Antibody Fv design against an Archangium carrier domain-containing protein

The starting design is an antibody Fv that sits across helices and loops of its target, a carrier domain-containing protein from Archangium. All structures and binding outcomes here are computed, and none has been tested by experiment.

Starting design: VH: QVQLVQSGAEVKKPGSSVKVSCKASGGTISKSRVSWVRQAPGQGLEWMGWIDPFFDYANYAQKFQGRVIITADESSNTAYMELNSLKSEDTAVYYCAKGDQVESGDKISPPNLDFEIWGQGTMVTVSS VL: DIVLTQTPLSLPVSLGDQASISCRSSQSLLDSKGNNYLHWYLQKPGQSPKLLIYKGSNRASGVPDRFSGSGSGTDFTLKISRVEAEDLGVYFCSQTLFGSPYTFGAGTKLELK

Target, possibly one domain of the protein: MSARSTEDIQRWLVERVAGFLELTPTDIDVRAPFQHYGLDSMEQLRVIGELETWLQRELDETLLRQYPTIESVAAFLSKAA

Folding the sequences together gives this model.
């Protein structure tokens, strides 16, 4: 399994978050906190589950809370995964 | 054990900038967030922001967005905080603080603690 | 931002007294795993803060068992069963529930009567 780049992870997250919120990817500001979009705790857990499947790695459920923007969590995952 | 040693006290004029250093010894500056926290005389603690030195990403408290720059240099094992456009209200002791990072081989997790180890503090006085 | 409200702001005691300090959060600090992201620090005069209690109730290494943390969600308490002279100083609660921003309570000064 190849490591994913920050840009790949960021793009993946933009598409998934936009989908959950019924927005287009261009509406997503990667520097805004997830709470800004109104992404609730259940939606965050679902994003984590989808990330686990895509990355083939187990992830802590608090990850989107502790890296609270798409930009920050993508950067973290590209180095940690 | 990691220890954080900060640069010495500074006296600054309003409108200038200050850059405080925070050097780790007995361990690496990496593998956890490094926060900057300030305390005005007789006042409480105020979080300014953090950096994750491994991927060079910083978050800032809204109050300081646009005035503070937090950086890290892994090669010198040092984090930095630069505060621009200083005002008398910025007179404070500035602390760096580092958390731990507990990495499990089975799960990718965020840092467990953020303010476990503190530097000794750097007094910055802003006066005309 | 999550606001932490500490009470009292000043707590005069005699040595040997029991002391109790409250921290109330504007939002729940409890996560889905049952962890509370509320921490307690002591700052003695002229010193950096030092960690006492992390995640609501866990004593940091080297902290005497006369210190205990309790509470969950929005209401937290730090208790000192028998105050000693070395316990005097300012106690802060802090929260790290979301990775940004982190916030602190205003502090509680534990001082001799």
């Amino acid at each position: 399994m190849s490591a994913r780049s920050t840009e790949d992870i960021q793009r993946w997250l933009v598409e998934r978050v936009a989908g959950f919120l019924e927005l287009t990817p261009t509406d997503i500001d990667v520097r805004a906190p997830f709470q800004h979009y109104g992404l609730d705790s259940m939606e965050q857990l679902r994003v984590i589950g989808e990330l686990e499947t895509w990355l083939q790695r187990e992830l802590d459920e608090t990850l989107l809370r502790q890296y609270p923007t798409i930009e920050s969590v993508a950067a973290f995952l590209s180095k940690a995964a | 054990q990691v220890q954080l040693v900060q640069s010495g006290a500074e006296v600054k004029k309003p409108g200038s900038s200050v850059k405080v250093s925070c050097k780790a010894s007995g361990g690496t500056i990496s593998k956890s967030r490094v926060s900057w926290v300030r305390q005005a005389p007789g006042q409480g603690l105020e979080w300014m922001g953090w950096i994750d030195p491994f991927f060079d990403y910083a978050n800032y408290a809204q109050k300081f967005q646009g005035r503070v720059i937090i950086t890290a240099d892994e090669s010198s094992n040092t984090a930095y905080m630069e505060l621009n456009s200083l005002k008398s209200e910025d007179t404070a002791v500035y602390y760096c603080a580092k958390g731990d990072q507990v990495e499990s081989g089975d799960k990718i997790s965020p840092p467990n603690l953020d303010f476990e180890i503190w530097g000794q503090g750097t007094m910055v006085t802003v006066s005309s | 931002d999550i606001v932490l409200t500490q009470t009292p702001l000043s707590l005069p005691v005699s040595l040997g007294d029991q002391a109790s300090i409250s921290c109330r959060s504007s939002q729940s600090l409890l996560d889905s795993k049952g962890n509370n992201y509320l921490h307690w620090y002591l700052q003695k005069p002229g010193q950096s803060p030092k960690l006492l209690i992390y995640k609501g109730s866990n004593r940091a290494s080297g902290v005497p068992d006369r210190f205990s943390g309790s509470g969950s969600g929005t209401d937290f308490t730090l208790k000192i069963s028998r105050v000693e002279a070395e316990d005097l100083g300012v106690y802060f609660c802090s929260q790290t529930l979301f990775g940004s921003p982190y916030t602190f309570g205003a502090g509680t000064k534990l001082e001799l009567k």

Binder residues carry H: or L: for the heavy or light chain, and target residues have no prefix. Numbering runs sequentially along each chain. CDR-H3 lies along E58 to D60, where H:I108 makes backbone hydrogen bonds and also reaches F76. CDR-H2 covers Y67 and the helix from S72 to K79, H:R33 hydrogen-bonds to Q66, and the light chain gathers around E61 and R65. Each mutant is built on and compared with the reference, the best design so far.

L:D31E/L:G99H changes an aspartate that forms a salt bridge with R65 near E61, and a glycine whose backbone bonds to that of R65. With this mutant, binding is expected to decrease relative to the reference. No reliable pose emerges, so contacts cannot explain the result.

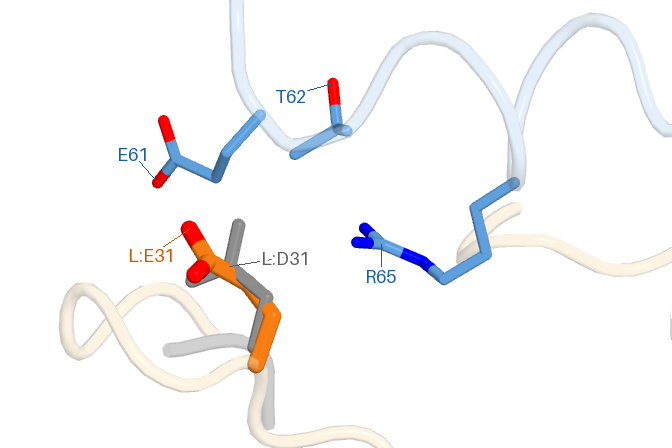
L:D31E overlaid on the earlier pose near E61, T62 and R65, with the old side chain gray, the new one orange and target residues blue. Throughout, dashed lines are the polar contacts of just the one model drawn; the text counts only contacts that most of the models share.

H:F55I replaces a ring resting against Y67, A75, F76 and K79. This mutant is predicted to bind much more tightly and becomes the reference. Isoleucine touches Y67, S72, A75 and F76, while neighboring H:F54 gains F76, A80 and a backbone hydrogen bond to K79. H:R33 loses a bond to Q66. The smaller, branched side chain probably lets the loop settle better against the helix.

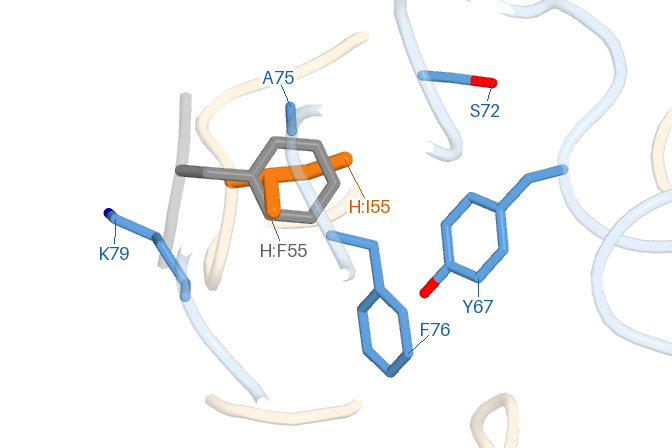
H:F55I with Y67, S72, A75, F76 and K79.

H:Y57N/H:K107L alters a tyrosine that bonds to T69 and touches S72, and a lysine lying along E58, L59 and D60. Binding would probably be severely compromised. Asparagine only grazes E71 and S72, and leucine finds no lasting contact. Losing the ring's reach, the positive charge beside an acidic loop, or both may be responsible.

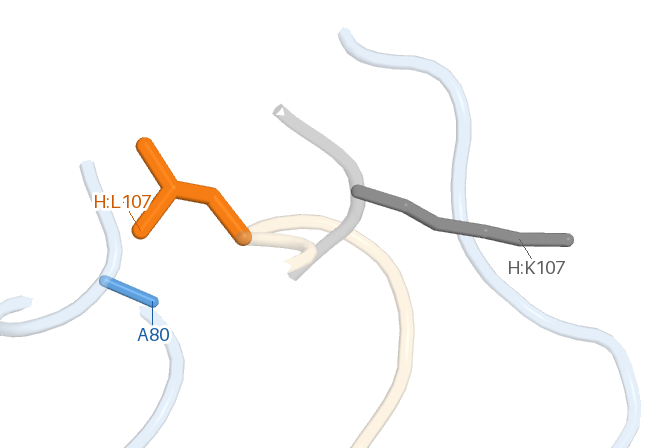
H:K107L near A80, with the old binder overlaid on the new pose.

H:L113T/L:F98P changes a leucine touching Q66 and a phenylalanine touching Q35 and R65. Binding is expected to stay about level, and the reference is kept. Threonine has no stable contact, while proline meets T62 and Q66. With gains and losses elsewhere too, this looks like an even trade.

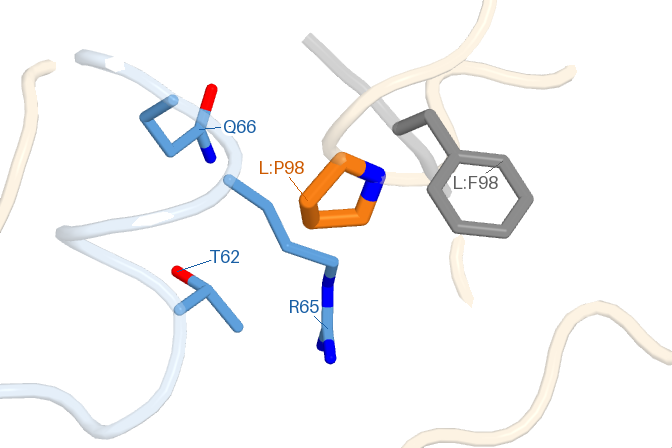
L:F98P with T62, R65 and Q66, the old binder overlaid on the new pose.

H:F54D/H:I55Y changes the pair covering Y67 and the helix face from S72 to A80. The mutant is predicted to bind far less tightly than the reference. Aspartate keeps only the backbone bond to K79, and tyrosine touches only F76 and K79. A charge probably suits this largely nonpolar face poorly, and a ring at H:55 may again be too bulky.

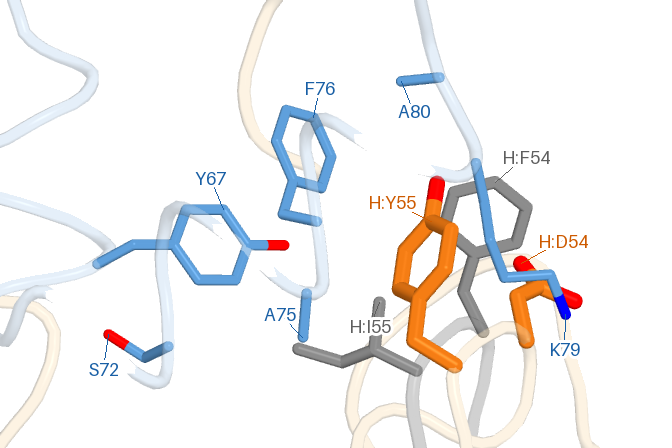
H:F54D/H:I55Y with Y67, S72, A75, F76, K79 and A80.

H:P110E/L:Y37W replaces a proline nestled against D60, L63 and Q66, and a tyrosine skimming T62, R65 and Q66. Binding would probably suffer badly. Glutamate hardly reaches D60, tryptophan makes no lasting contact, and H:K107 and H:S109 lose D60. Charge repulsion and the loss of proline's rigidity could both unsettle CDR-H3, though the tryptophan may contribute.

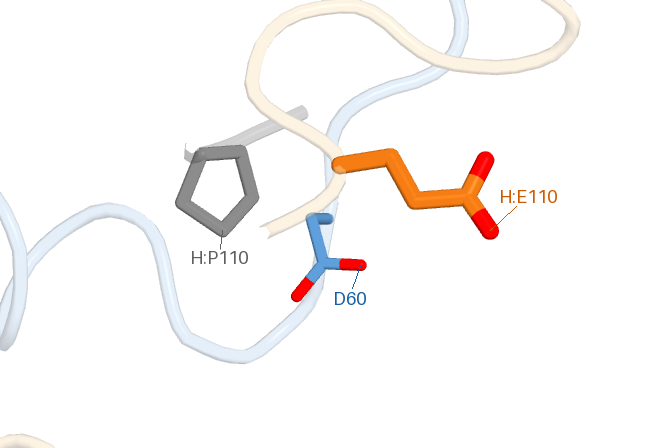
H:P110E near D60, with the old binder overlaid on the new pose.

H:Y57F/H:S109D changes the tyrosine at T69 and S72 and a serine touching D60. Binding is expected to fall sharply relative to the reference. Phenylalanine keeps S72 but cannot bond to T69, aspartate sits close to D60, and H:K107 loses its hold on E58 to D60. Repulsion from the acidic loop is a plausible cause, alongside the missing hydroxyl.

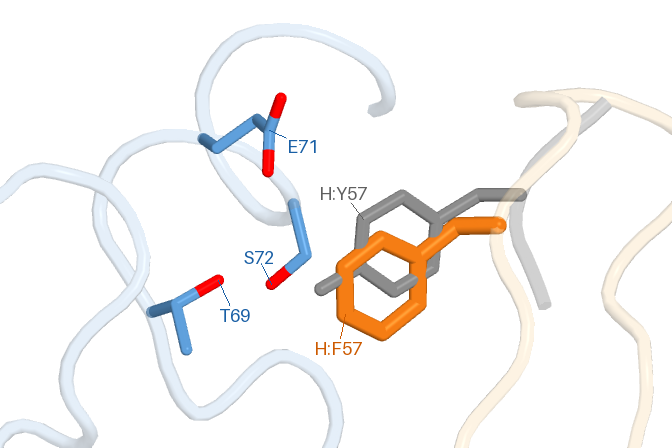
H:Y57F with T69, E71 and S72.

L:Y37R/L:S100E alters two marginal contacts, the tyrosine near T62, R65 and Q66 and a serine near Q35. The mutant is predicted to bind much less tightly. Neither new residue engages the target steadily, and despite some heavy-chain gains, the salt bridge from L:D31 to R65 is among the losses. The new charges may act indirectly by shifting nearby loops.

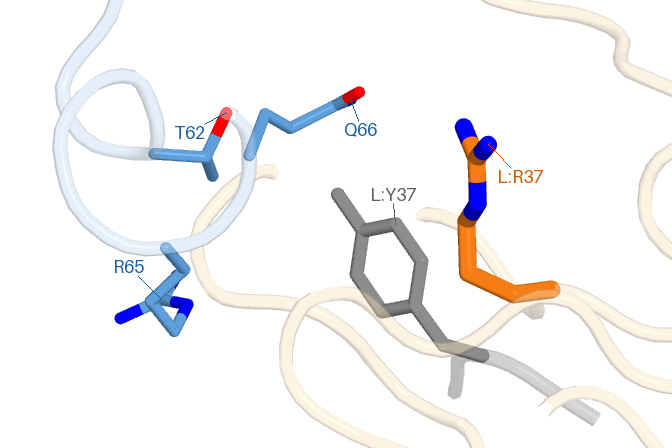
L:Y37R with T62, R65 and Q66.

H:R33L/H:I108F replaces the arginine bonded to the Q66 backbone and the isoleucine that pairs with the E58 and D60 backbone while touching R57, L59, F76, A80 and A81. Binding would probably be greatly weakened. The complex has no dependable pose, so a lost hydrogen bond and an oversized ring are only guesses at the cause.

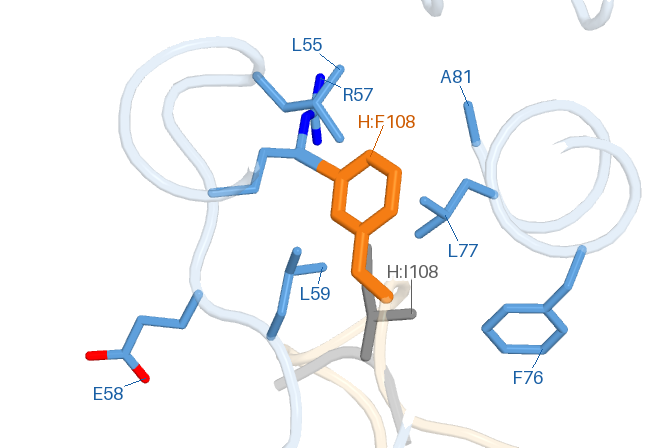
H:I108F with nearby residues including R57, L59, F76 and L77.

H:K107L/H:S109R changes the lysine along E58 to D60 and the serine at D60. Binding is expected to decrease relative to the reference. Arginine forms a salt bridge with D60, but leucine keeps only L59, and contacts elsewhere with Y67, F76 and A81 disappear. The new bridge apparently cannot make up for these losses.

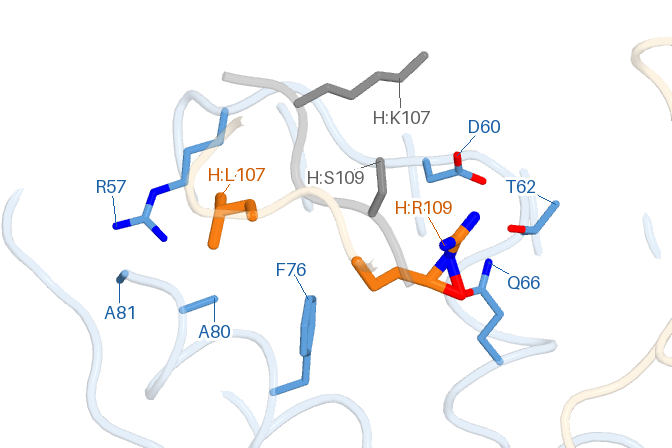
H:K107L/H:S109R with R57, D60, Q66 and F76, the old binder overlaid on the new pose.

H:L113S/L:F98P revisits the leucine at Q66 and the phenylalanine at Q35 and R65. This mutant is predicted to bind more tightly, and both mutations are carried forward. Serine makes no lasting contact, proline meets T62 and Q66, and H:R33 trades its bond to the Q66 backbone for bonds to Q66 and Y67. H:D52 also settles against Y67. Only serine in place of threonine separates this from the earlier L:F98P mutant, so the smaller residue may leave its neighbors more room.

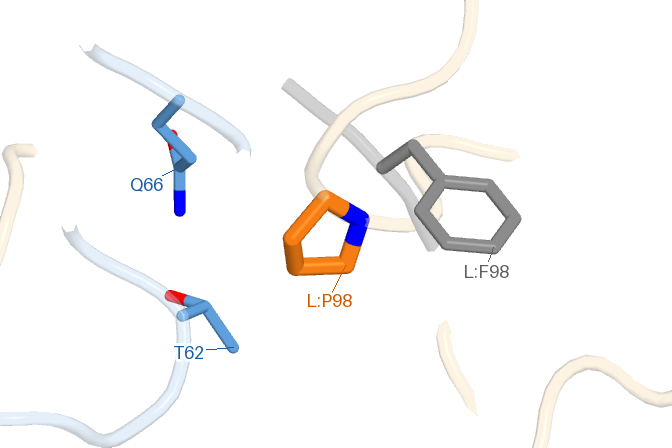
L:F98P with T62 and Q66, the old binder overlaid on the new pose.

H:P110L replaces the proline that now touches D60, L63, Q66 and Y67. Binding would probably be heavily compromised. Leucine keeps those partners and adds F76, but H:F54 loses F76 and H:K107 loses L59 and D60. Proline's compact, rigid shape seems to hold the surrounding interface in place.

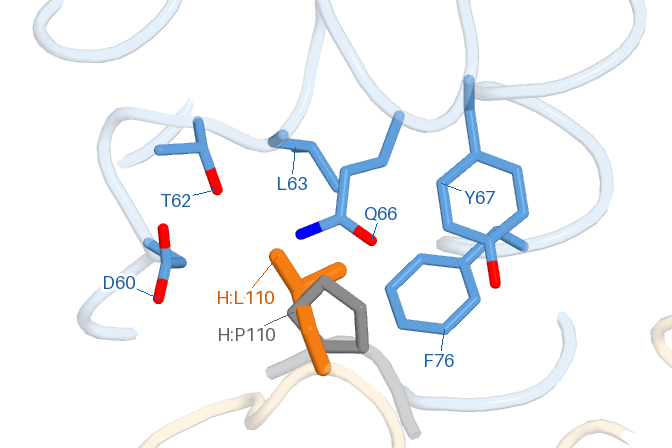
H:P110L with D60, L63, Q66, Y67 and F76.

H:D100P/L:K33S changes an aspartate with no stable target contact and a lysine that by now only brushes E58. Binding is expected to increase, and this mutant becomes the reference. Proline also stays off the target, serine grazes E61, and H:S109 regains D60. The contacts explain little, although proline may stiffen CDR-H3 in a useful shape.

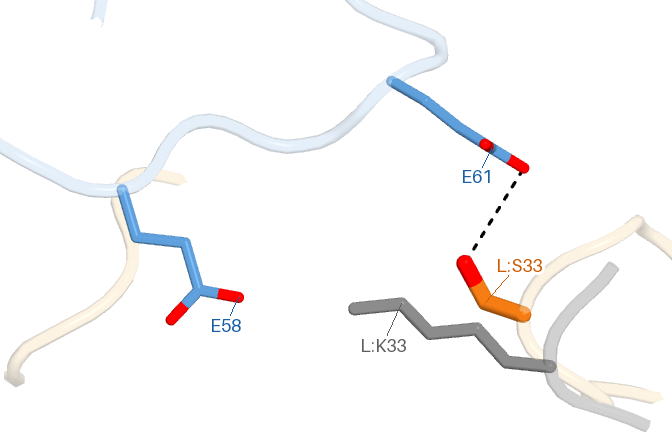
L:K33S with E58 and E61.

H:V102R replaces a valine that has no regular partner on the target. The mutant is predicted to bind about as tightly as the reference and is not kept. Arginine reaches F76 and A80, where the added contact may be offset by placing a charge against nonpolar surface.

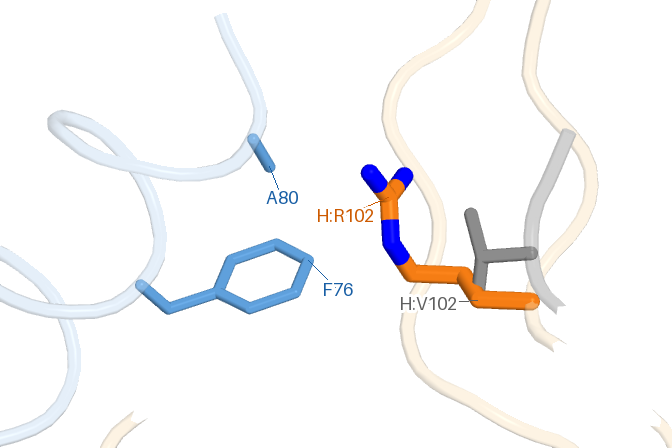
H:V102R with F76 and A80.

L:S33D changes the serine that grazes E61. Binding would probably be little affected, and the reference stands. Aspartate lies near the like-charged D60, while L:D31 recovers its salt bridge with R65. The two effects may cancel.

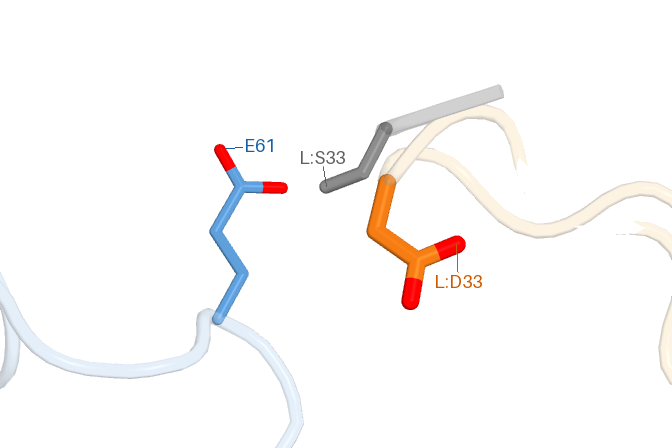
L:S33D near E61.

H:D52N/L:P98T alters the aspartate that bonds to and leans on Y67, and the proline at T62 and Q66. Binding is expected to drop steeply. Asparagine keeps only the hydrogen bond, threonine shifts to R65, and H:R33 and H:Y57 lose Y67, although H:W50 gains it. The aspartate's charge may help organize this cluster, but its role cannot be separated from the proline's.

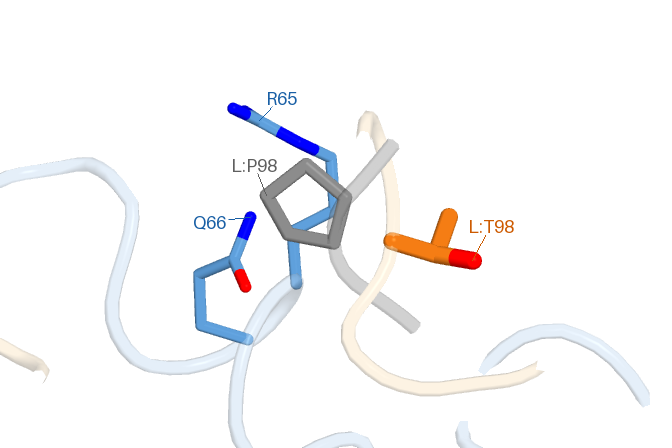
L:P98T with R65 and Q66, the old binder overlaid on the new pose.

H:Q101E/H:S104E changes two CDR-H3 residues without lasting target contacts. The mutant is predicted to bind about as tightly as the reference, which is retained. Neither glutamate engages the target, though H:I108 regains A80. The charges are probably tolerated because they stay clear of the interface.

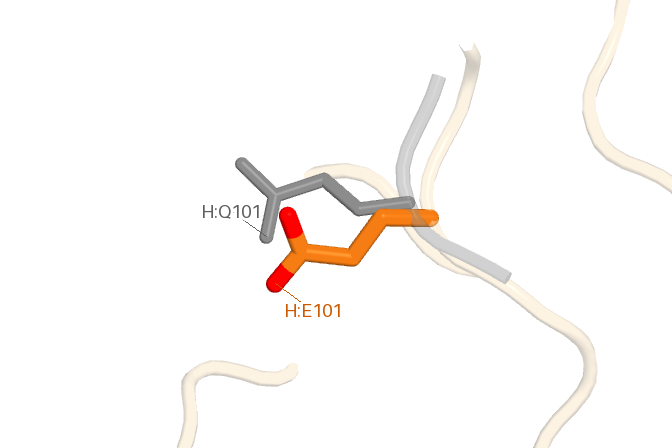
H:Q101E, with no target residue close enough to draw.

The best design overall carries H:F55I/H:D100P/H:L113S/L:K33S/L:F98P. It has a confidently modelled interface and is predicted to bind far better than the start.

Final design: VH: QVQLVQSGAEVKKPGSSVKVSCKASGGTISKSRVSWVRQAPGQGLEWMGWIDPFIDYANYAQKFQGRVIITADESSNTAYMELNSLKSEDTAVYYCAKGPQVESGDKISPPNSDFEIWGQGTMVTVSS VL: DIVLTQTPLSLPVSLGDQASISCRSSQSLLDSSGNNYLHWYLQKPGQSPKLLIYKGSNRASGVPDRFSGSGSGTDFTLKISRVEAEDLGVYFCSQTLPGSPYTFGAGTKLELK

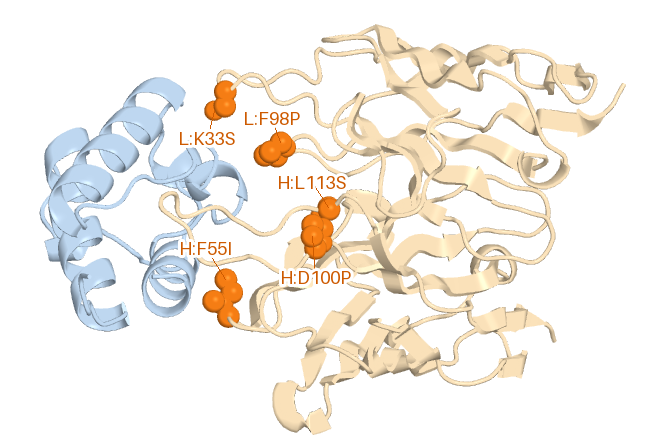
The final complex, with the target pale blue, the binder pale orange and side chains that differ from the start as orange spheres.

The predictions favor a binder that covers three neighboring patches. On the helix around F76, they favor nonpolar side chains, with an aromatic H:F54 beside a compact, branched H:I55, the only gain traced to a lone mutation. Around Q66 and Y67, they favor hydrogen bonds from H:R33 and H:D52, flanked by H:Y57 and by L:P98 combined with a small H:S113. Along the acidic loop from E58 to D60, they favor a positive H:K107, an aliphatic H:I108 with its backbone paired to the target, a small neutral H:S109 and a rigid H:P110. H:P100 and L:S33 help as a pair despite little direct contact.

The predictions argue against acids at H:54, H:109 or H:110, rings at H:55 or H:108, and leucine at H:107 or H:110, though most of this evidence comes from paired mutations. An added contact or salt bridge is not expected to help when it costs the neighboring residues their own hold on the target.